# Editing a minibinder against a PspA/IM30 family protein

The target is a PspA/IM30 family protein from Oscillatoriales.

Target sequence: MDARQRAKTKYEEKVREMQTVERQAIAAQRNGNEEAARLAMSKVIQTEQILPQLEAQVKQAELYVNASKDKLNRERTKLEAYKTDMQNMKDMAEINEALAAIAKVNNDLSIDSARSQFEQAKNAVERHNIEQQSLAELSENPQEKLQAELENMILDDEVNRRLEMLDDPDNKKLSN

Starting binder: MSDDEVIKALEALVRILMKLVAQLAEAAPDSPRGEVYIRAYHRLERIVRRIKRRRRRRRRRRR

Backbone model:
């Protein structure tokens, strides 16, 4: 049970206590027992004075939970952007390797033009990746960010691996 | 340049390269040079499929 739920439970328990004592005051008054009625009403008033503090504690717990959730979402978004940059850099390296293999058997100027376009894209991605790393270093807790990133990368790699195992027949179909 | 724009640019580049390499392979049939072009085409095809899968995943997360 989290701190928000504990605070709500305390508040709700005190409200029920107040209602019970209020009923006792009503019953004592009806029976003509003024001393019991005054004691019960005094307890109701004391309990009423506590309720605003408990309600504030519930609201503070709710604000804390919402702020923590927002922080987690921001960190997840940053890590997803970093993961995308790494995947783009991997794709660019593989494209460059394919270009190098073609260039070994062909000195066509059209290949050089495609290589120039590739280098422009590579520089833009590297600049973007450097900017993301700088923003991450200014973040609150880089160790938590790195651990979350590693966990997401491991999960995504496992998902991709399993999808690729299902696609083995599709690779043969696409090769046609 | 945003991540989506980079991914789109990479896909466009690979598609241009695939067209070029297919033309080179067609011009050099039954030769060692043509075999290099065919292998490069299939390698580029695997890359473009990977990029396409990544674009589809990003579209789903935005919805």
């Amino acid at each position: 049970m989290d701190a928000r739920q504990r605070a709500k439970t305390k508040y709700e328990e005190k409200v029920r206590e107040m209602q019970t004592v209020e009923r006792q005051a009503i019953a004592a008054q009806r029976n003509g027992n003024e001393e019991a009625a005054r004691l019960a009403m005094s307890k109701v008033i004391q309990t009423e004075q506590i309720l605003p503090q408990l309600e504030a504690q519930v609201k503070q717990a709710e604000l804390y939970v919402n702020a923590s959730k927002d922080k987690l979402n921001r960190e997840r978004t940053k890590l997803e952007a970093y993961k995308t940059d790494m995947q783009n850099m991997k794709d660019m390296a593989e494209i460059n390797e394919a270009l190098a293999a073609i260039a070994k058997v062909n000195n066509d100027l059209s290949i050089d033009s495609a290589r120039s376009q590739f280098e422009q894209a590579k520089n833009a991605v590297e600049r973007h990746n450097i900017e993301q790393q700088s923003l991450a270093e200014l973040s609150e807790n880089p160790q938590e960010k790195l651990q979350a990133e590693l966990e997401n990368m491991i999960l995504d790699d496992e998902v991709n691996r399993r999808l690729e195992m299902l696609d083995d027949p599709d690779n043969k179909k696409l090769s046609n | 340049m945003s991540d989506d724009e980079v991914i789109k640019a990479l896909e466009a580049l690979v598609r241009i390269l695939m067209k070029l390499v297919a033309q080179l392979a067609e011009a050099a049939p039954d030769s060692p040079r043509g075999e290099v072009y065919i292998r490069a085409y299939h390698r580029l095809e695997r890359i473009v499929r990977r990029i396409k899968r990544r674009r589809r995943r990003r579209r789903r997360r935005r919805r």

All structures and binding outcomes here are computer predictions, not measurements.

## The binder's helices and N-terminus

The first design is L13Y/Y37I/H42Y/I51Y. Binder Leu13 rests on target Phe118, Tyr37 on target Ile102, Val105 and Asn106, and Ile51 on target Asp91; His42 has no lasting contact. Predicted binding is far weaker than that of the starting binder, which remains the incumbent. No reliable binding arrangement emerges, so contacts cannot single out a cause.

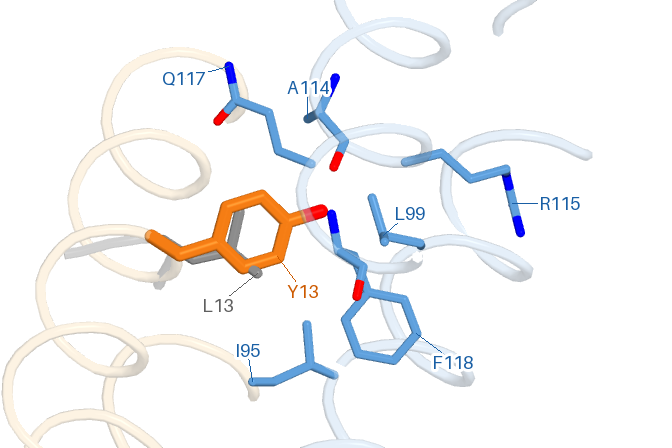
L13Y overlaid on the earlier pose near target Ile95 and Phe118, with the old side chain gray, the new one orange and target residues blue. In every panel, a dashed line is a polar contact in that particular model; the discussion ignores those that don't recur across predictions.

In M1P/S2T/L24Q/E26R, the outgoing Met1 grazes target His128 and Leu24 meets target Ile111, while Ser2 and Glu26 lack steady partners. The binder is expected to bind more avidly, and this design becomes the incumbent. Pro1 sits against target Ala124, Arg127 and His128, Thr2 brushes that histidine, and Gln24 meets target Leu109; Arg26 stays free. Proline's rigid ring may seat the N-terminus, though its contribution is not isolated.

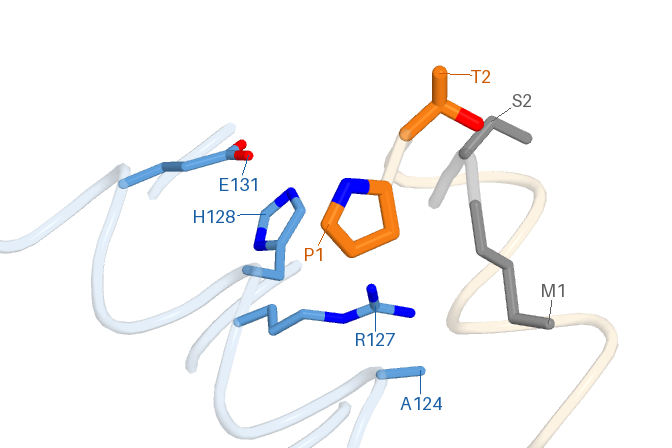
M1P/S2T beside target Ala124, Arg127 and His128.

P1L/R50Y replaces that proline along with Arg50, which forms salt bridges to target Asp91 and Glu94. The pair is predicted to disfavor binding heavily. The binder has no convincing placement, plausibly because tyrosine cannot supply the positive charge those acids attract.

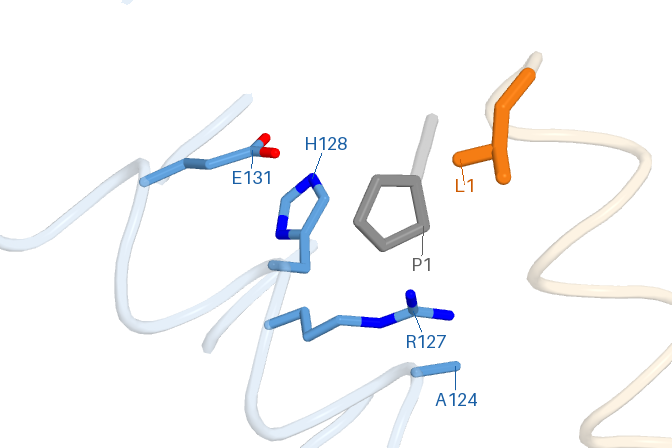
P1L overlaid on the earlier pose near target Ala124, Arg127 and His128.

A9E/A12L enlarges Ala9, which lies against target Ala121, and Ala12, which skims target Gln117. Modelled binding is weaker than the incumbent's. The binder shifts: Glu9 pairs with target Arg162, Leu12 grazes target Leu155, Glu158 and Val159, and Pro1 loses its packing. The new charge may favor a partner outside the original site.

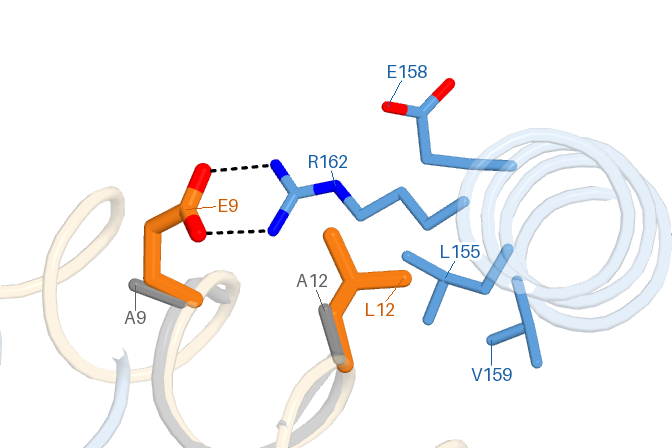
A9E/A12L near target Leu155, Glu158, Val159 and Arg162, with the old binder overlaid on the new pose.

D3L/V48L changes Asp3, which touches target Thr84 and hydrogen-bonds to target His128, and Val48, which has no steady partner. The prediction is tighter binding, and both edits carry forward. Leu3 lies across target Ala81, Thr84, Asp85 and His128, while Leu48 stays off the interface. Asp3 began close to target Asp85, so relief of charge repulsion is a reasonable explanation.

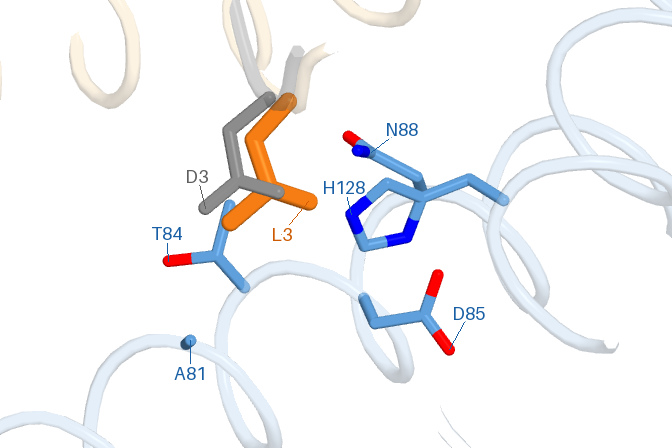
D3L among target Ala81, Thr84, Asp85 and His128.

## The acidic patch and neighboring nonpolar surface

Next is V6S/A40Q/R43Q/R54K. Val6 contacts target Asn88, Ala124, Val125 and His128, Ala40 meets target Ile102, and Arg43 pairs with target Glu97. Arg54 hydrogen-bonds to target Gln87 and Asn88 and pairs with target Asp91. Together, the edits strongly disfavor computed binding. No dependable pose results; lost nonpolar packing and a thinner polar network could both contribute.

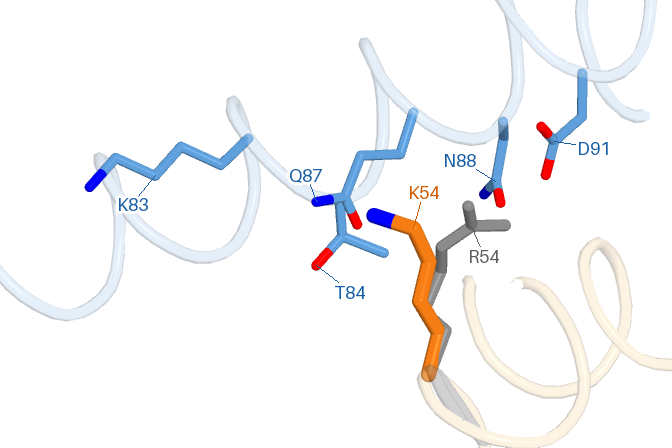
R54K overlaid on the earlier pose near target Gln87, Asn88 and Asp91.

L13F/R54L alters the same arginine plus Leu13, now surrounded by target Met92, Ile95, Gln117, Phe118 and Ala121. Predicted binding falls far below the incumbent's. Phe13 still finds target Ile95, Ala114 and Phe118, but Leu54 only grazes target Thr84 and Asn88. Losing arginine's polar bonds is a likely cost, and the bulkier ring may add to it.

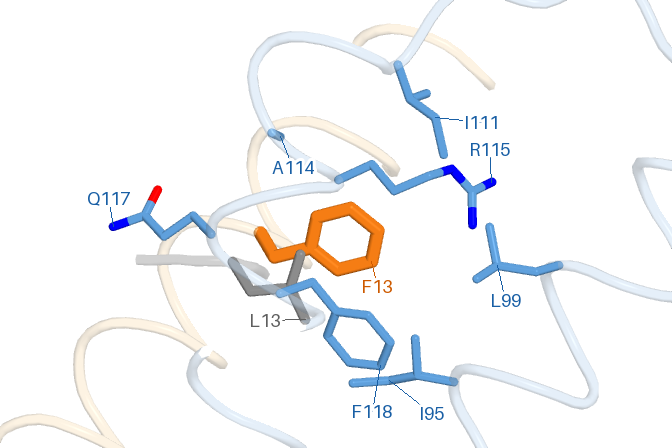
L13F near target Ile95, Ala114 and Phe118.

In A9L/L20T/L44F/R61L, Ala9 starts on target Ala121, Leu20 skims target Ile111, Ser113 and Ala114, Leu44 skims target Ile95 and Ala98, and Arg61 pairs with target Glu80. The binder is expected to bind much as before, so the incumbent stays. Leu9 adds target Gln120, Phe44 packs more fully, Thr20 remains marginal, and Leu61 touches target Glu80 without a salt bridge. Packing lost at binder Leu10 and Ile47 may offset any gains.

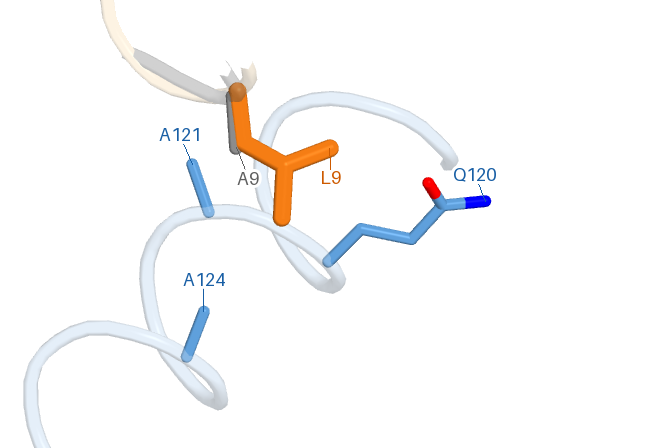
A9L beside target Gln120, Ala121 and Ala124.

L10Q/I16L/R33K/V36A edits Leu10, on target Asn88, Met92 and Val125; Ile16, on target Ala114 and Gln117; and Arg33 and Val36, both on target Val105. As a set, it is predicted to disfavor binding. Gln10 hydrogen-bonds to the target's Asn88 backbone but leaves Val125, and Lys33 trades a backbone hydrogen bond for a salt bridge to target Asp108. Leu16 and Ala36 keep their partners. A polar amide may be a poor match beside target Met92.

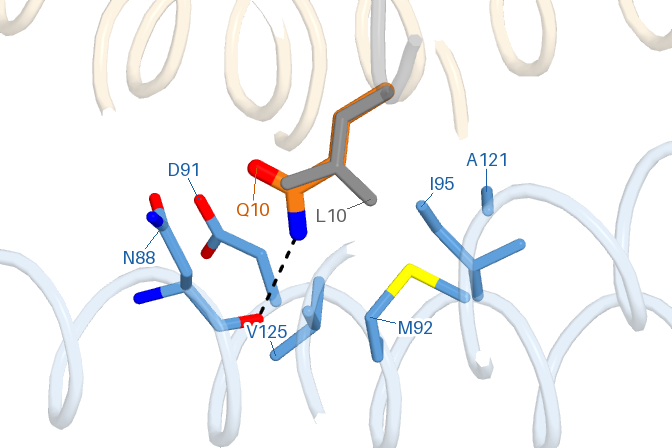
L10Q near target Asn88, Met92 and Val125.

A12G/L20F/L44Y/R50Q replaces the lightly engaged Ala12, Leu20 and Leu44, along with Arg50, the partner of target Asp91 and Glu94. Computed binding is much weaker than the incumbent's. In a shifted pose, Gly12 loses contact, Phe20 meets target Ile111, and Tyr44 hydrogen-bonds to the target backbone at Ile95 and Leu99. Gln50 merely brushes target Asp91, suggesting that the new contacts cannot repay the lost salt bridges.

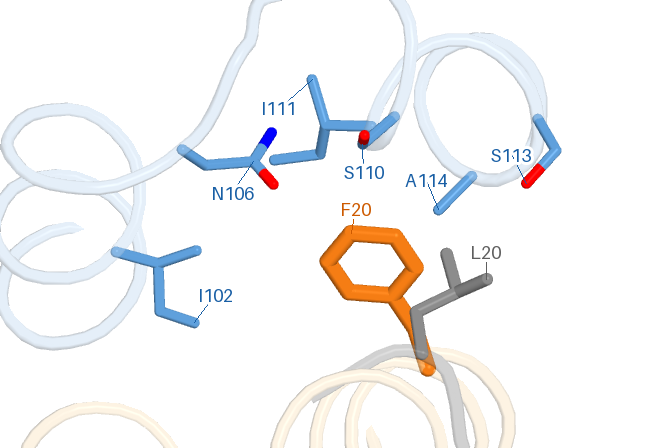
L20F near target Ile102, Ile111 and Ala114.

## The contacts around target His128 and Ile102

V6T/A9R/Y37R/L44Y revisits Val6, on the surface around target Val125, Ala9, on target Ala121, and the loosely packed Leu44. It also removes Tyr37, which touches target Ile102 and hydrogen-bonds to target Asn106. The binder is expected to bind far less avidly. It docks differently, with Thr6 on target Val125, Tyr44 at target Val105 and Asn106, and neither new arginine steadily engaged. Long charged side chains may not suit these packing sites.

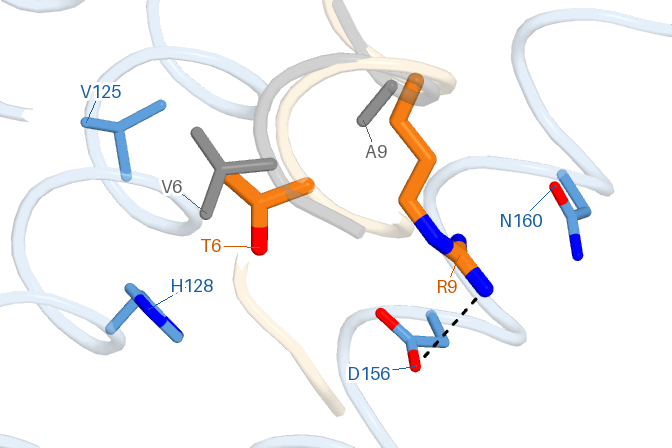
V6T/A9R with target Val125, His128, Asp156 and Asn160, the old binder overlaid on the new pose.

P1Y/A40V swaps Pro1, against target Ala124 and Arg127, and Ala40, against target Ile102. The pair looks binding-neutral in the prediction and is not kept. Both positions retain those partners, and Tyr1 adds backbone hydrogen bonding with target His128 and Glu131. Both sites seem to have room for larger residues.

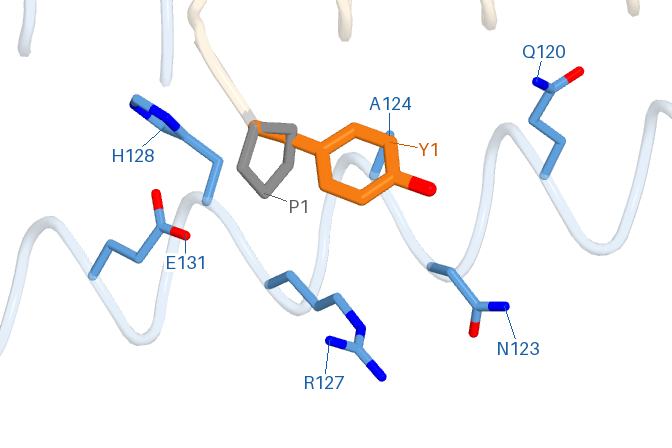
P1Y near target Ala124, Arg127, His128 and Glu131, with the old binder overlaid on the new pose.

L3I/A9G/R33K/R54W alters Leu3, around target Thr84 and His128; Ala9, on target Ala121; Arg33, on target Val105 and Asn106; and Arg54, bonded to target Gln87, Asn88 and Asp91. Modelled binding is far weaker than the incumbent's. There is no trustworthy pose to inspect, but tryptophan's inability to form arginine's salt bridge is one suspect.

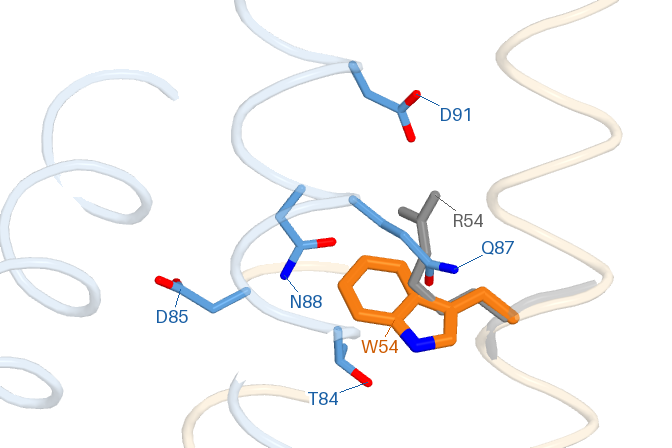
R54W overlaid on the earlier pose near target Gln87, Asn88 and Asp91.

L10M/L13A/V21A/A40I changes Leu10, on target Asn88, Met92 and Val125; Leu13, in the cluster around target Phe118; and Val21 and Ala40, both by target Ile102. The binder is predicted to bind more avidly, making this the incumbent. Met10 keeps leucine's partners, Ala13 touches only target Gln117, Ala21 stays peripheral, and Ile40 covers target Ala101 and Ile102. Trimming the first helix while filling out the second may improve the fit, though no edit can be credited alone.

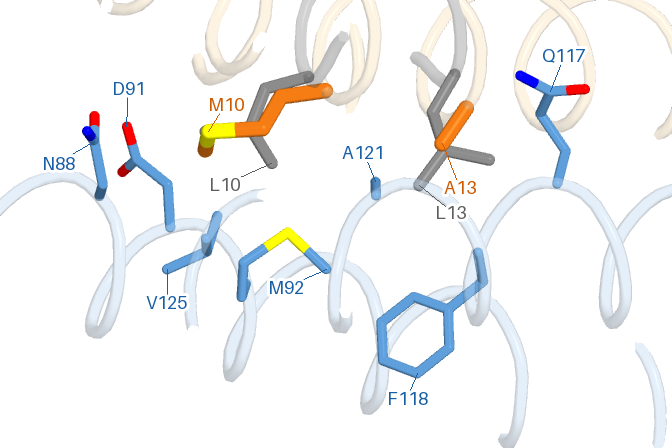
L10M/L13A near target Asn88, Met92, Gln117 and Val125.

Y37R/R59Y replaces Tyr37, which now lies against target Ile102 and Val105 and hydrogen-bonds to the target backbone at Ile102 and Asn106, and the unengaged Arg59. The pair disfavors computed binding. Arg37 retains only target Val105, and Tyr59 finds no steady partner, so losing the ring and hydroxyl at position 37 is the likelier cause.

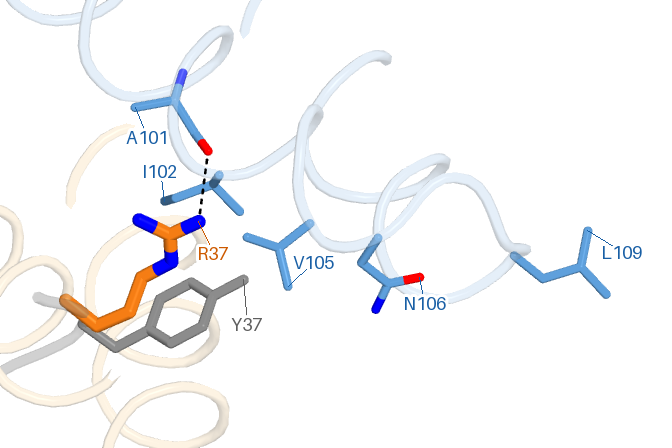
Y37R beside target Ile102, Val105 and Asn106.

In L3Q/V6P/L20F/I51L, Leu3 starts on target Thr84 and His128, Val6 on target Ala124, Val125 and His128, and Leu20 on target Ile102 and Leu109; Ile51 grazes target Asp91. Predicted binding is far weaker than the incumbent's. Phe20 and Leu51 find packing, but Gln3 hardly reaches target His128, Pro6 leaves it, and Pro1 loses contacts. Proline within the helix may unsettle the N-terminal fit.

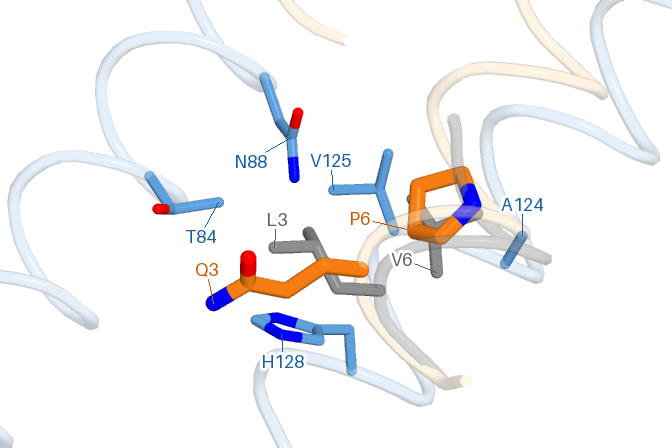
L3Q/V6P near target Thr84, Ala124, Val125 and His128.

## The whole interface

The best design carries M1P/S2T/D3L/L10M/L13A/V21A/L24Q/E26R/A40I/V48L. Its interface is confidently modelled, and its predicted binding is far stronger than the starting binder's.

Final binder: PTLDEVIKAMEAAVRILMKLAAQQARAAPDSPRGEVYIRIYHRLERILRRIKRRRRRRRRRRR

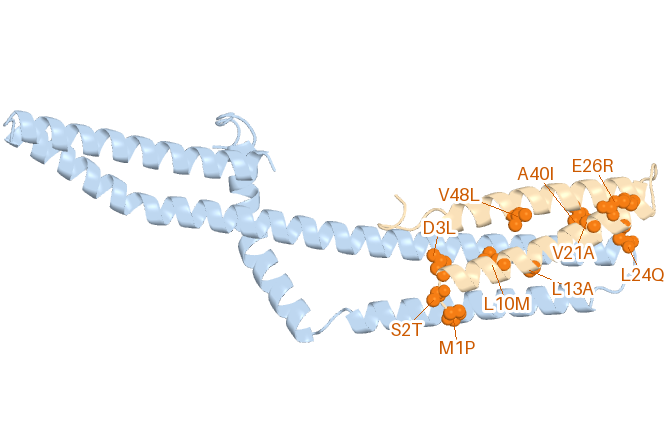
The final complex, with the target pale blue, the binder pale orange and side chains changed from the start as orange spheres.

The predictions favor arginines at binder positions 50 and 54, facing the target's acidic patch at Asp91 and Glu94, tyrosine at 37 beside target Ile102 and Asn106, and valine at 6 near target Val125. Every design replacing one of these fares worse, although always with other edits present.

Elsewhere, they favor fitted nonpolar side chains: binder Pro1 and Leu3 around target His128, Met10 against target Met92, small residues at 9 and 13, and Ile40 over target Ala101 and Ile102. Leucine at 9 and phenylalanine at 44 appear tolerated.

With the same caution about grouped edits, the predictions argue against charge at binder position 9, glutamine at 10 or 40, aromatics at 13 or 20, and tyrosine at 44. Above all, they favor improving the packing while leaving Tyr37, Arg50 and Arg54 in place.